# Reshaping a nanobody interface against ComEA

The target is ComEA, a competence protein from Psychromonas; the sequence used here may represent one domain of it.

Target sequence: MLKIFTYRLLLVASLFLLSTSTQVLATEKVLDVNSAIEVSEKININQAGAKELAAIKGIGTKKAQAIIEYRETNGDFVSVEELVKVKGIGKGTLKKIAPFISL

The binder is a nanobody of 124 residues, which starts as: QVQLVESGGGLVQAGGSLTLSCVASGRTSSILAMGWFRQAPGKEREFVAAIRWRGGSTNYADSVKGRFTISRDDAKNTVYLQMNSLKPEETAVYYCAADSDGGRNSRGKYYDYWGQGTQVTVSS

Computed backbone of the complex, before any changes:
Amino acid sequence: MLKIFTYRLLLVASLFLLSTSTQVLATEKVLDVNSAIEVSEKININQAGAKELAAIKGIGTKKAQAIIEYRETNGDFVSVEELVKVKGIGKGTLKKIAPFISL
Amino acid sequence: QVQLVESGGGLVQAGGSLTLSCVASGRTSSILAMGWFRQAPGKEREFVAAIRWRGGSTNYADSVKGRFTISRDDAKNTVYLQMNSLKPEETAVYYCAADSDGGRNSRGKYYDYWGQGTQVTVSS
């Protein structure tokens, strides 16, 4: 029981050696002041995987998998409008997602 | 979910040959590609070979081209890695992996299912 506290003290001592790295990371503000540049690019439907596609509001897991299956079977999309051929994606869904996707 | 089970690892002399197998089970209809990776002690896991499910196209690491062959048996949901002319530096744990995500734009690695690994030891 008490020997566990001795082991934890040794772990704290090794954290002193790593604390300089955490101190550097935690206190390094110069690089991050202007690193808030958020690249708001559209998601390329010929490059994106199922997880990235599913993050688009209106797609979700099932539609994302259907997009991948369609692309694997039929080759790359030649237009955004081709998405209506994917199971579960109609014109209404396409209208909602079109601002977030590209070729 | 997909489960992957490797087999065929073991001890082989330098210059020898070995065949690894990987059997996929579960929701295998979502698999787009399967492949092999390896990790030697103290090193990063590295790509070895892959085969796409549709079309059967293959891709190899430069270090194994001409010596290793990846193939598949659709009826058994199994992928094979035939390894010829093995070198001692190819001693590693070999992992089977499956890609069901399909992403192409993040560092070339899109494998979301992994096996437990099988040890290959190449003695000089």

The site joins two stretches of the target: a loop entering a helix at N46 to K51, and a helix running out into a loop at I68 to D76. Numbering is sequential along each chain and follows no antibody scheme. All structures and effects on binding described here are computed predictions, not laboratory measurements. Each mutant carries substitutions in the binder and is compared with its parent, the best design so far, called the reference.

## 1. L32→I + R54→G + S100→L

L32 in CDR1 rests against target I68, R54 in CDR2 hydrogen-bonds to target T73, and S100 in CDR3 grazes target A50. The substitutions are predicted to render the binder less potent. No reliable pose emerges; losing the R54 side chain may contribute, but its effect is not isolated.

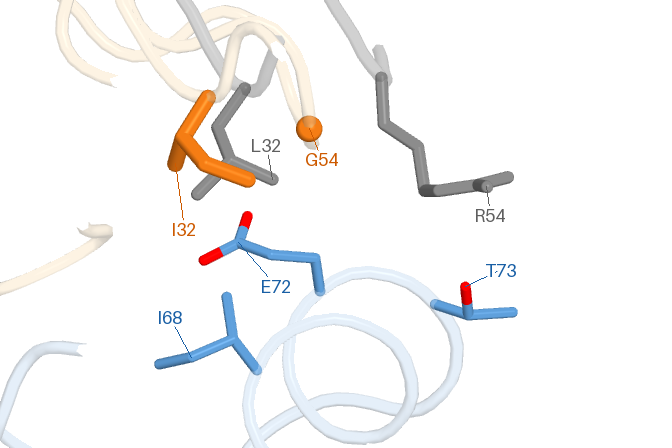
L32→I and R54→G near target I68, E72 and T73, with old side chains gray, new ones orange and target residues blue. In every panel, a dashed line is a polar contact in that particular model; the text goes by what most predictions agree on, which may be fewer bonds.

## 2. R104→P

R104 in CDR3 hydrogen-bonds to the target backbone at N46 and Q47, lies against Q47 and R71, and forms a salt bridge with D76. With proline here, binding is expected to decrease sharply. The mutant cannot be placed with confidence, plausibly because proline lacks both the charged side chain and a backbone NH.

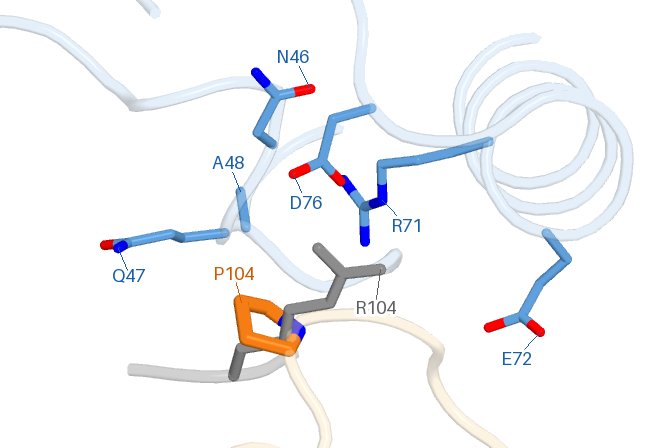
R104→P beside target N46, Q47, R71 and D76.

## 3. L32→K + R52→E + N105→D

L32 touches target I68, R52 forms a salt bridge with target E72, and N105 brushes target Q47 and E52. The substitutions make predicted binding much weaker. The pose is uncertain, but the new carboxylates may repel the target's glutamates, and lysine is a poor partner for isoleucine.

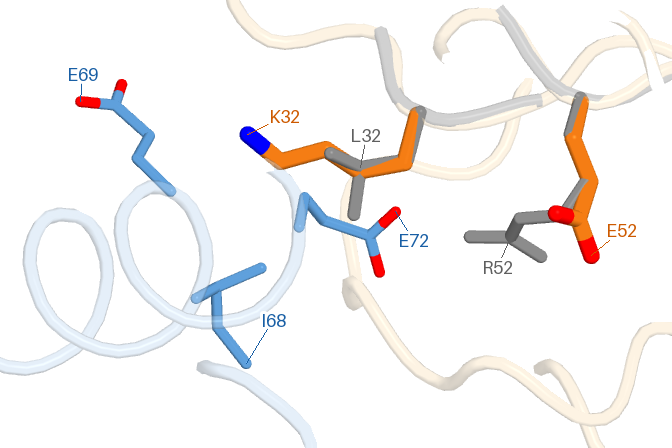
L32→K and R52→E laid onto the reference pose, near target I68, E69 and E72.

## 4. D101→N + G103→D + R104→N

D101 sits against target G49 and hydrogen-bonds to the backbone of A50 and K51. G103 skims target Q47 to G49, while R104 spans both stretches of the site. Modelled recognition of the target is far poorer than in the reference. No dependable pose results, and broken charge pairing or crowding could each be responsible.

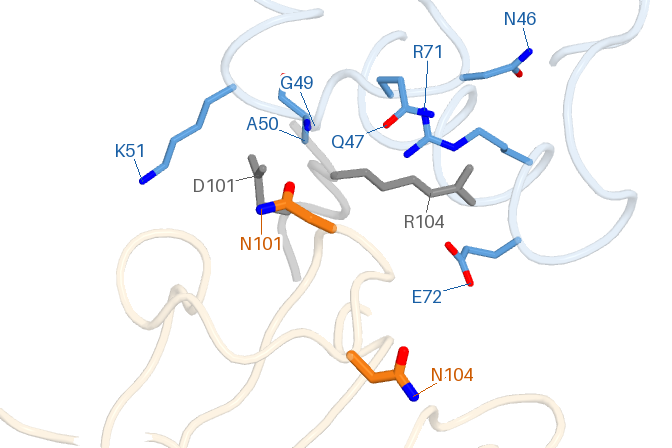
R104→N and D101→N laid onto the reference pose, with target Q47, G49, A50, K51 and R71.

## 5. S100→A + G103→L + R104→Q

S100 and G103 make only glancing contact, whereas R104 pairs with target D76. The prediction for this mutant is greatly weakened binding. Its placement is unresolved, though glutamine cannot form the salt bridge and leucine may crowd the target loop. The starting design remains the reference.

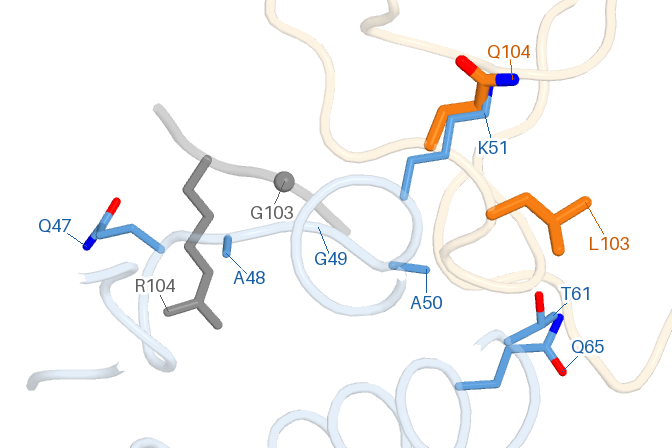
R104→Q and G103→L laid onto the reference pose, with target Q47 to K51, T61 and Q65.

## 6. R52→K + G55→R + N105→T

R52 pairs with target E72, G55 has no stable contact, and N105 lightly touches target Q47 and E52. Together the substitutions render the binder more potent in the prediction, and this mutant becomes the reference.

The pose shifts. K52 keeps the salt bridge, though close to positive target R71, R55 hydrogen-bonds to the backbone of target T73, and T105 has no lasting contact. Salt bridges form from R54 to target E69 and from K109 to target E52, while R104 loses its contacts with target N46 and R71. Better charge pairing may explain the gain, which cannot be assigned to one substitution.

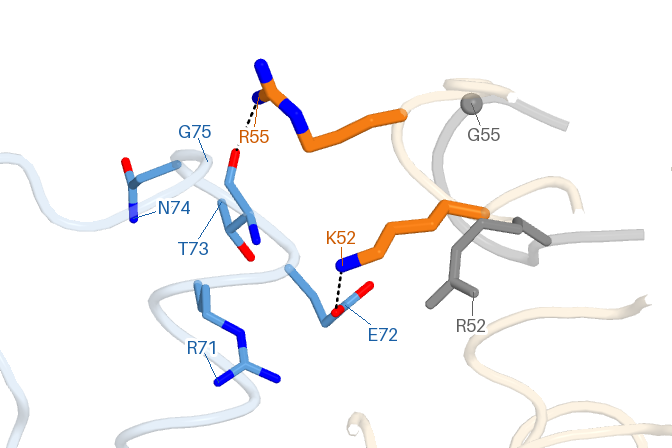
G55→R and R52→K beside target R71 to G75.

## 7. W53→L

W53 in CDR2 has no consistent contact with the target. With leucine in its place, binding is expected to increase, and the substitution is kept. L53 also lacks a partner, but its neighbours R54 and R55 now lie against target E72. The effect is probably indirect, with the smaller side chain letting the loop settle against the helix.

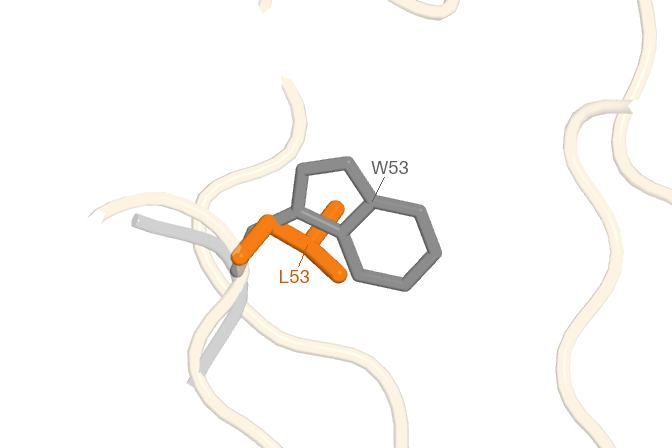
W53→L, with no target residue close enough to draw.

## 8. S100→T + R107→K + Y110→L

Of these CDR3 residues, only Y110 holds a stable contact, resting on target E52 and hydrogen-bonding to it. The substitutions make computed binding much stronger, and all three are carried forward.

None of the new side chains engages the target steadily. Elsewhere, L32 gains contact with target I68 and E72, and R54 settles against target E69. K52 loses both its salt bridge and its proximity to target R71, and R55 loses its hydrogen bond. Closer packing along the helix may outweigh the lost polar contacts, but which substitution brings this about is unknown.

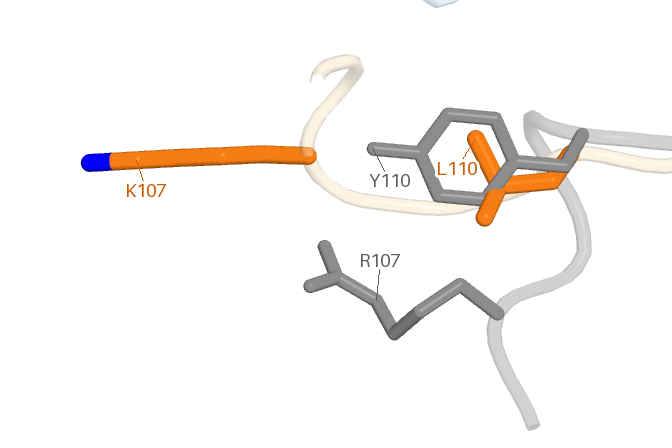
Y110→L and R107→K, with the old binder laid onto the new pose and no target residue close enough to draw.

## 9. R104→S

In the current reference, R104 again touches target N46 and R71 as well as Q47, and forms salt bridges with both E72 and D76. With serine, predicted recognition is far poorer. S104 hydrogen-bonds only to target Q47, and L32 loses its packing on the helix. Serine, short and neutral, apparently cannot tie the two stretches together.

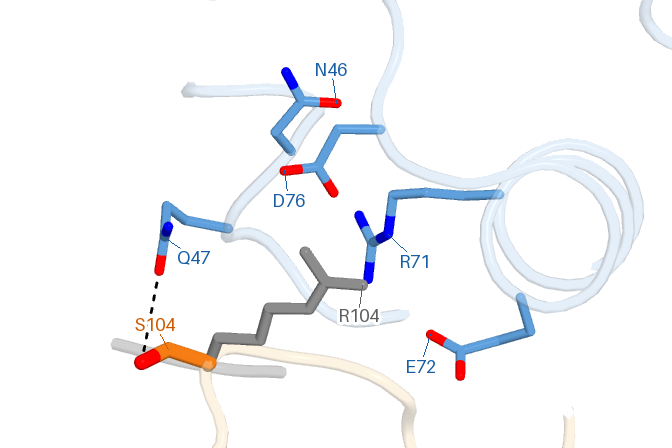
R104→S among target N46, Q47, R71, E72 and D76.

## 10. R54→P

R54 lies along target E69 and E72 and forms a salt bridge with E69. The computed result is a large loss of binding. P54 finds no stable partner, the pose shifts, and L32 and R55 leave target E72. This suggests that the arginine also helps position other binder residues.

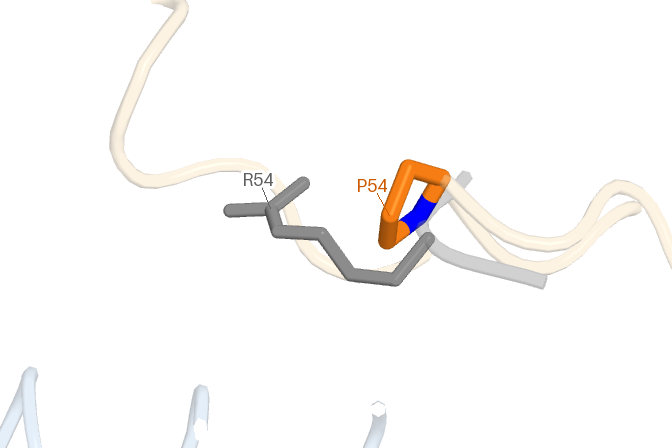
R54→P, with the old binder laid onto the new pose and no target residue near enough to show.

## 11. G103→Y

G103 passes lightly over target Q47, A48 and G49. Tyrosine is predicted to render the binder less potent. Y103 gains contact with target A48, so the contacts alone do not explain the decline. The loop may need the small size or backbone freedom of glycine.

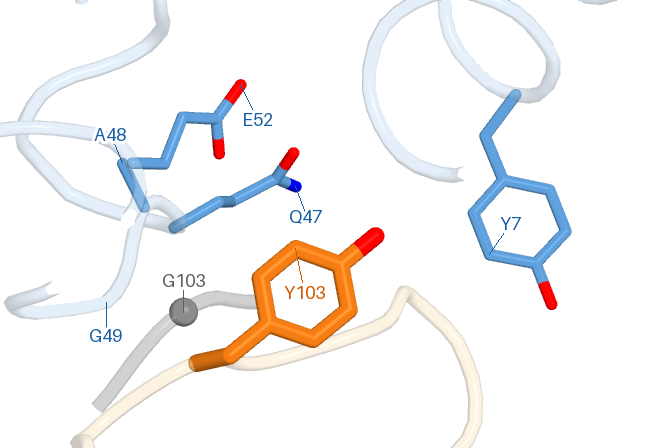
G103→Y near target Y7, Q47, A48, G49 and E52.

## 12. D101→Q + G103→I + R104→H

D101 bonds to the target backbone at A50 and K51, G103 skims the preceding loop, and R104 pairs with target E72 and D76. Once all three are replaced, binding is expected to fall steeply. No reliable pose is found. Histidine, shorter and mostly neutral, probably cannot stand in for arginine, though the other changes may also hurt.

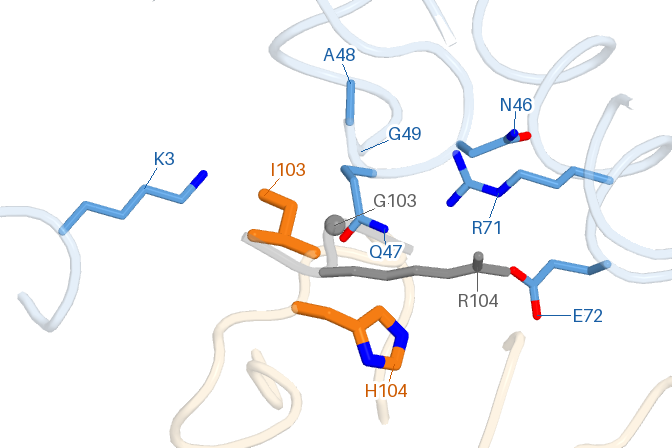
R104→H and G103→I laid onto the reference pose, with target N46 to G49, R71 and E72.

## 13. R54→H

R54 contacts target E69 and E72, pairing its charge with the former. Histidine makes modelled binding much weaker. H54 still touches target E72, but the E69 contacts vanish, the pose shifts, and L32 loses target E72. Partial packing seems insufficient without the reach and charge of arginine.

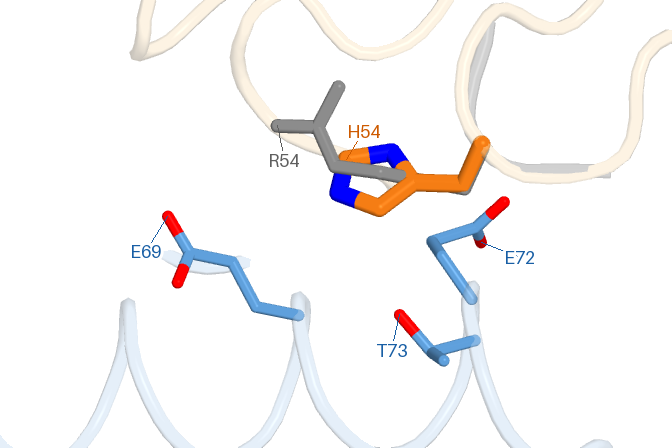
R54→H near target E69, E72 and T73, with the old binder laid onto the new pose.

## 14. D101→G + G102→Y + K107→W

D101 holds the target backbone at A50 and K51, the backbone of G102 hydrogen-bonds to target R71, and K107 has no regular partner. Predicted recognition is far poorer than in the reference, and the pose is uncertain. Removing the aspartate and adding a ring beside it could each disrupt the fit of CDR3.

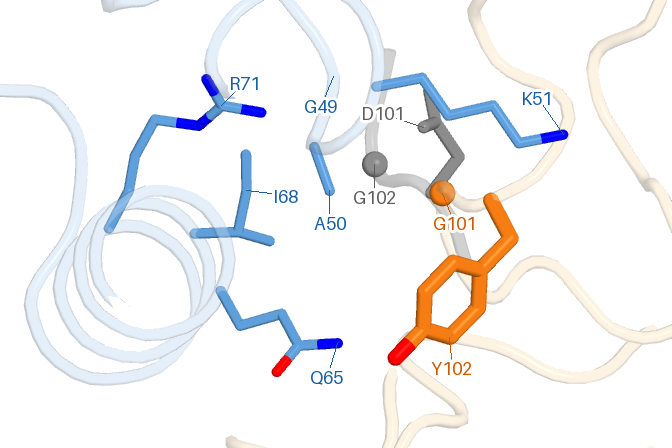
D101→G and G102→Y laid onto the reference pose, with target G49, A50, K51, I68 and R71.

## 15. R27→K + S106→G + K109→Q

R27 in CDR1 and S106 and K109 in CDR3 have no persistent target contact in the reference. The prediction is essentially unchanged binding, so the reference stands. The new residues are likewise unengaged, which probably explains why they are tolerated.

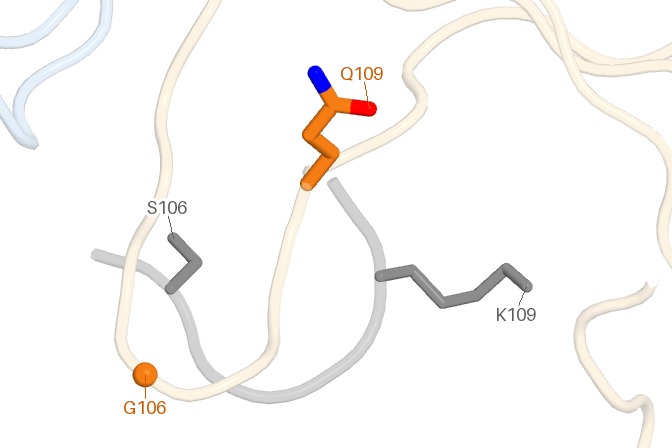
S106→G and K109→Q, with the old binder laid onto the new pose and no target residue within drawing range.

## 16. R54→S

R54 supplies the salt bridge to target E69 and also leans on E72. Serine is predicted to render the binder far less potent. S54 makes no stable contact, and in the shifted pose L32 and R55 lose target E72, although R55 regains its hydrogen bond to target T73. As with proline and histidine, the missing long, positive side chain is the likely cause.

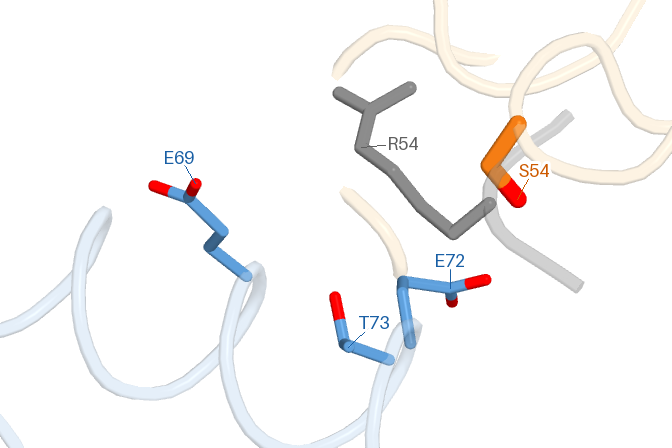
R54→S beside target E69, E72 and T73.

## 17. R54→F + D101→L + R104→H

R54 pairs with target E69, R104 with target E72 and D76, and D101 bonds to the target backbone. In this mutant, binding is expected to decrease greatly. No trustworthy pose remains, presumably because several polar anchors disappear at once.

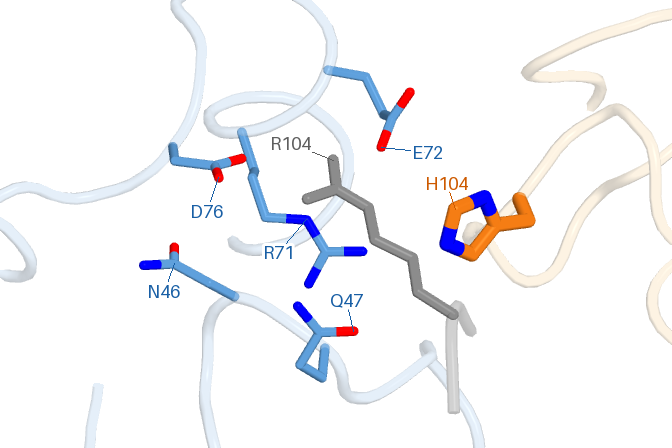
R104→H laid onto the reference pose, with target N46, Q47, R71, E72 and D76.

## 18. R55→K + D101→F + T105→Q

R55 rests on target E72 and T73, D101 meets target G49 to K51, and T105 grazes target Q47. The substitutions make predicted binding much weaker, and the binder cannot be placed reliably. Phenylalanine is a plausible cause, since its bulky side chain cannot replace the hydrogen bonds of aspartate, but it is not tested alone.

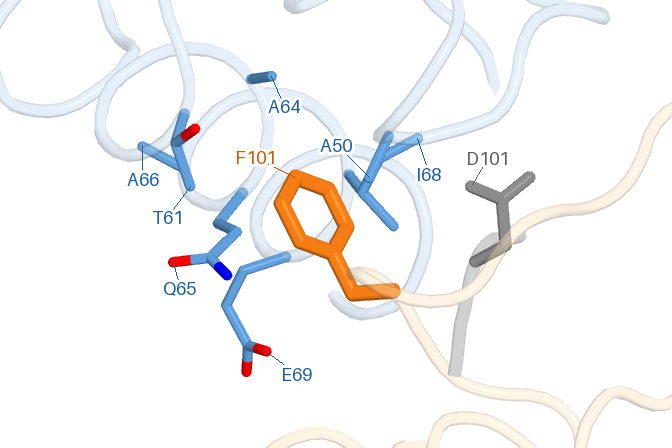
D101→F laid onto the reference pose, with target A50, T61, Q65, I68 and E69.

## 19. D101→N + T105→W + G108→R

D101 hydrogen-bonds to target A50 and K51, T105 brushes target Q47, and G108 has no stable contact. Computed recognition is far poorer than in the reference. N101 keeps the hydrogen bonds, while W105 and R108 find no steady partners. R104, however, loses its backbone bond to target Q47 and its packing on R71. The lost charge or a loop distorted by larger residues could be responsible.

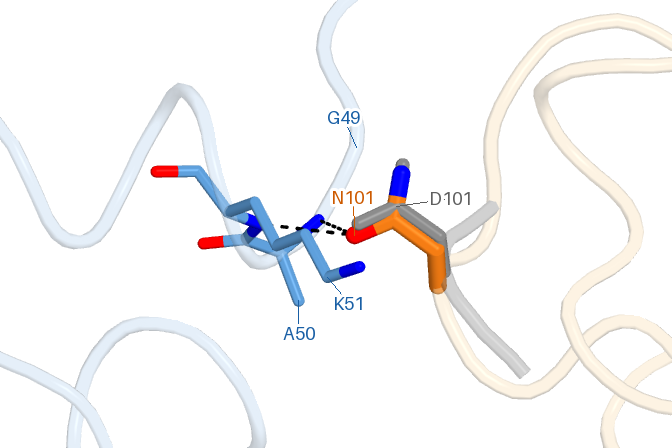
D101→N beside target G49, A50 and K51.

## The final design and what the target favors

The best design is mutant 8, predicted to bind far better than the start. It carries R52→K + W53→L + G55→R + S100→T + N105→T + R107→K + Y110→L.

Final sequence: QVQLVESGGGLVQAGGSLTLSCVASGRTSSILAMGWFRQAPGKEREFVAAIKLRRGSTNYADSVKGRFTISRDDAKNTVYLQMNSLKPEETAVYYCAADTDGGRTSKGKLYDYWGQGTQVTVSS

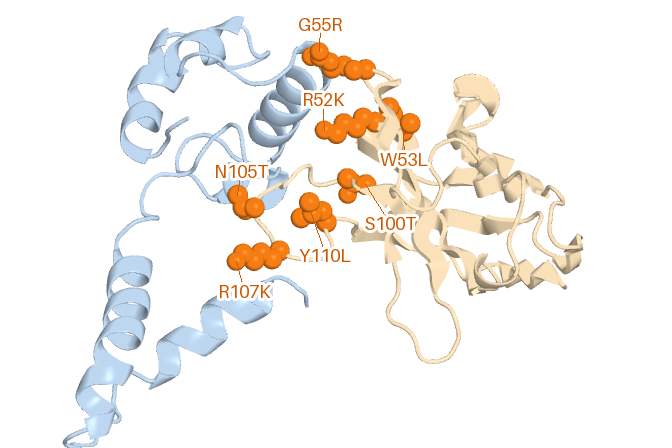
The final complex, with the target pale blue, the binder pale orange and side chains that differ from the start as orange spheres.

The predictions favor arginine at binder positions 54 and 104, facing the target's acidic residues. R54 pairs with target E69, while R104 links the target's N46 and Q47 to its E72 and D76. Every single substitution tried at either position carries a large predicted cost.

In CDR3, the predictions also favor a compact D101, G102, G103 segment. Aspartate suits the backbone NH groups where the target helix begins at A50 and K51, and the G102 backbone bonds to target R71, although neither binder residue is varied alone. L32 and R55 complete the interface, the leucine packing against target I68 and E72 and the arginine against target E72 and T73.

The changes to avoid, by these predictions, are short or neutral replacements for the two anchoring arginines, bulk at position 103, and probably new acidic residues facing the target's glutamates. The predicted gains come from keeping the anchors and varying the residues around them, including those, such as position 53, that make no steady contact themselves.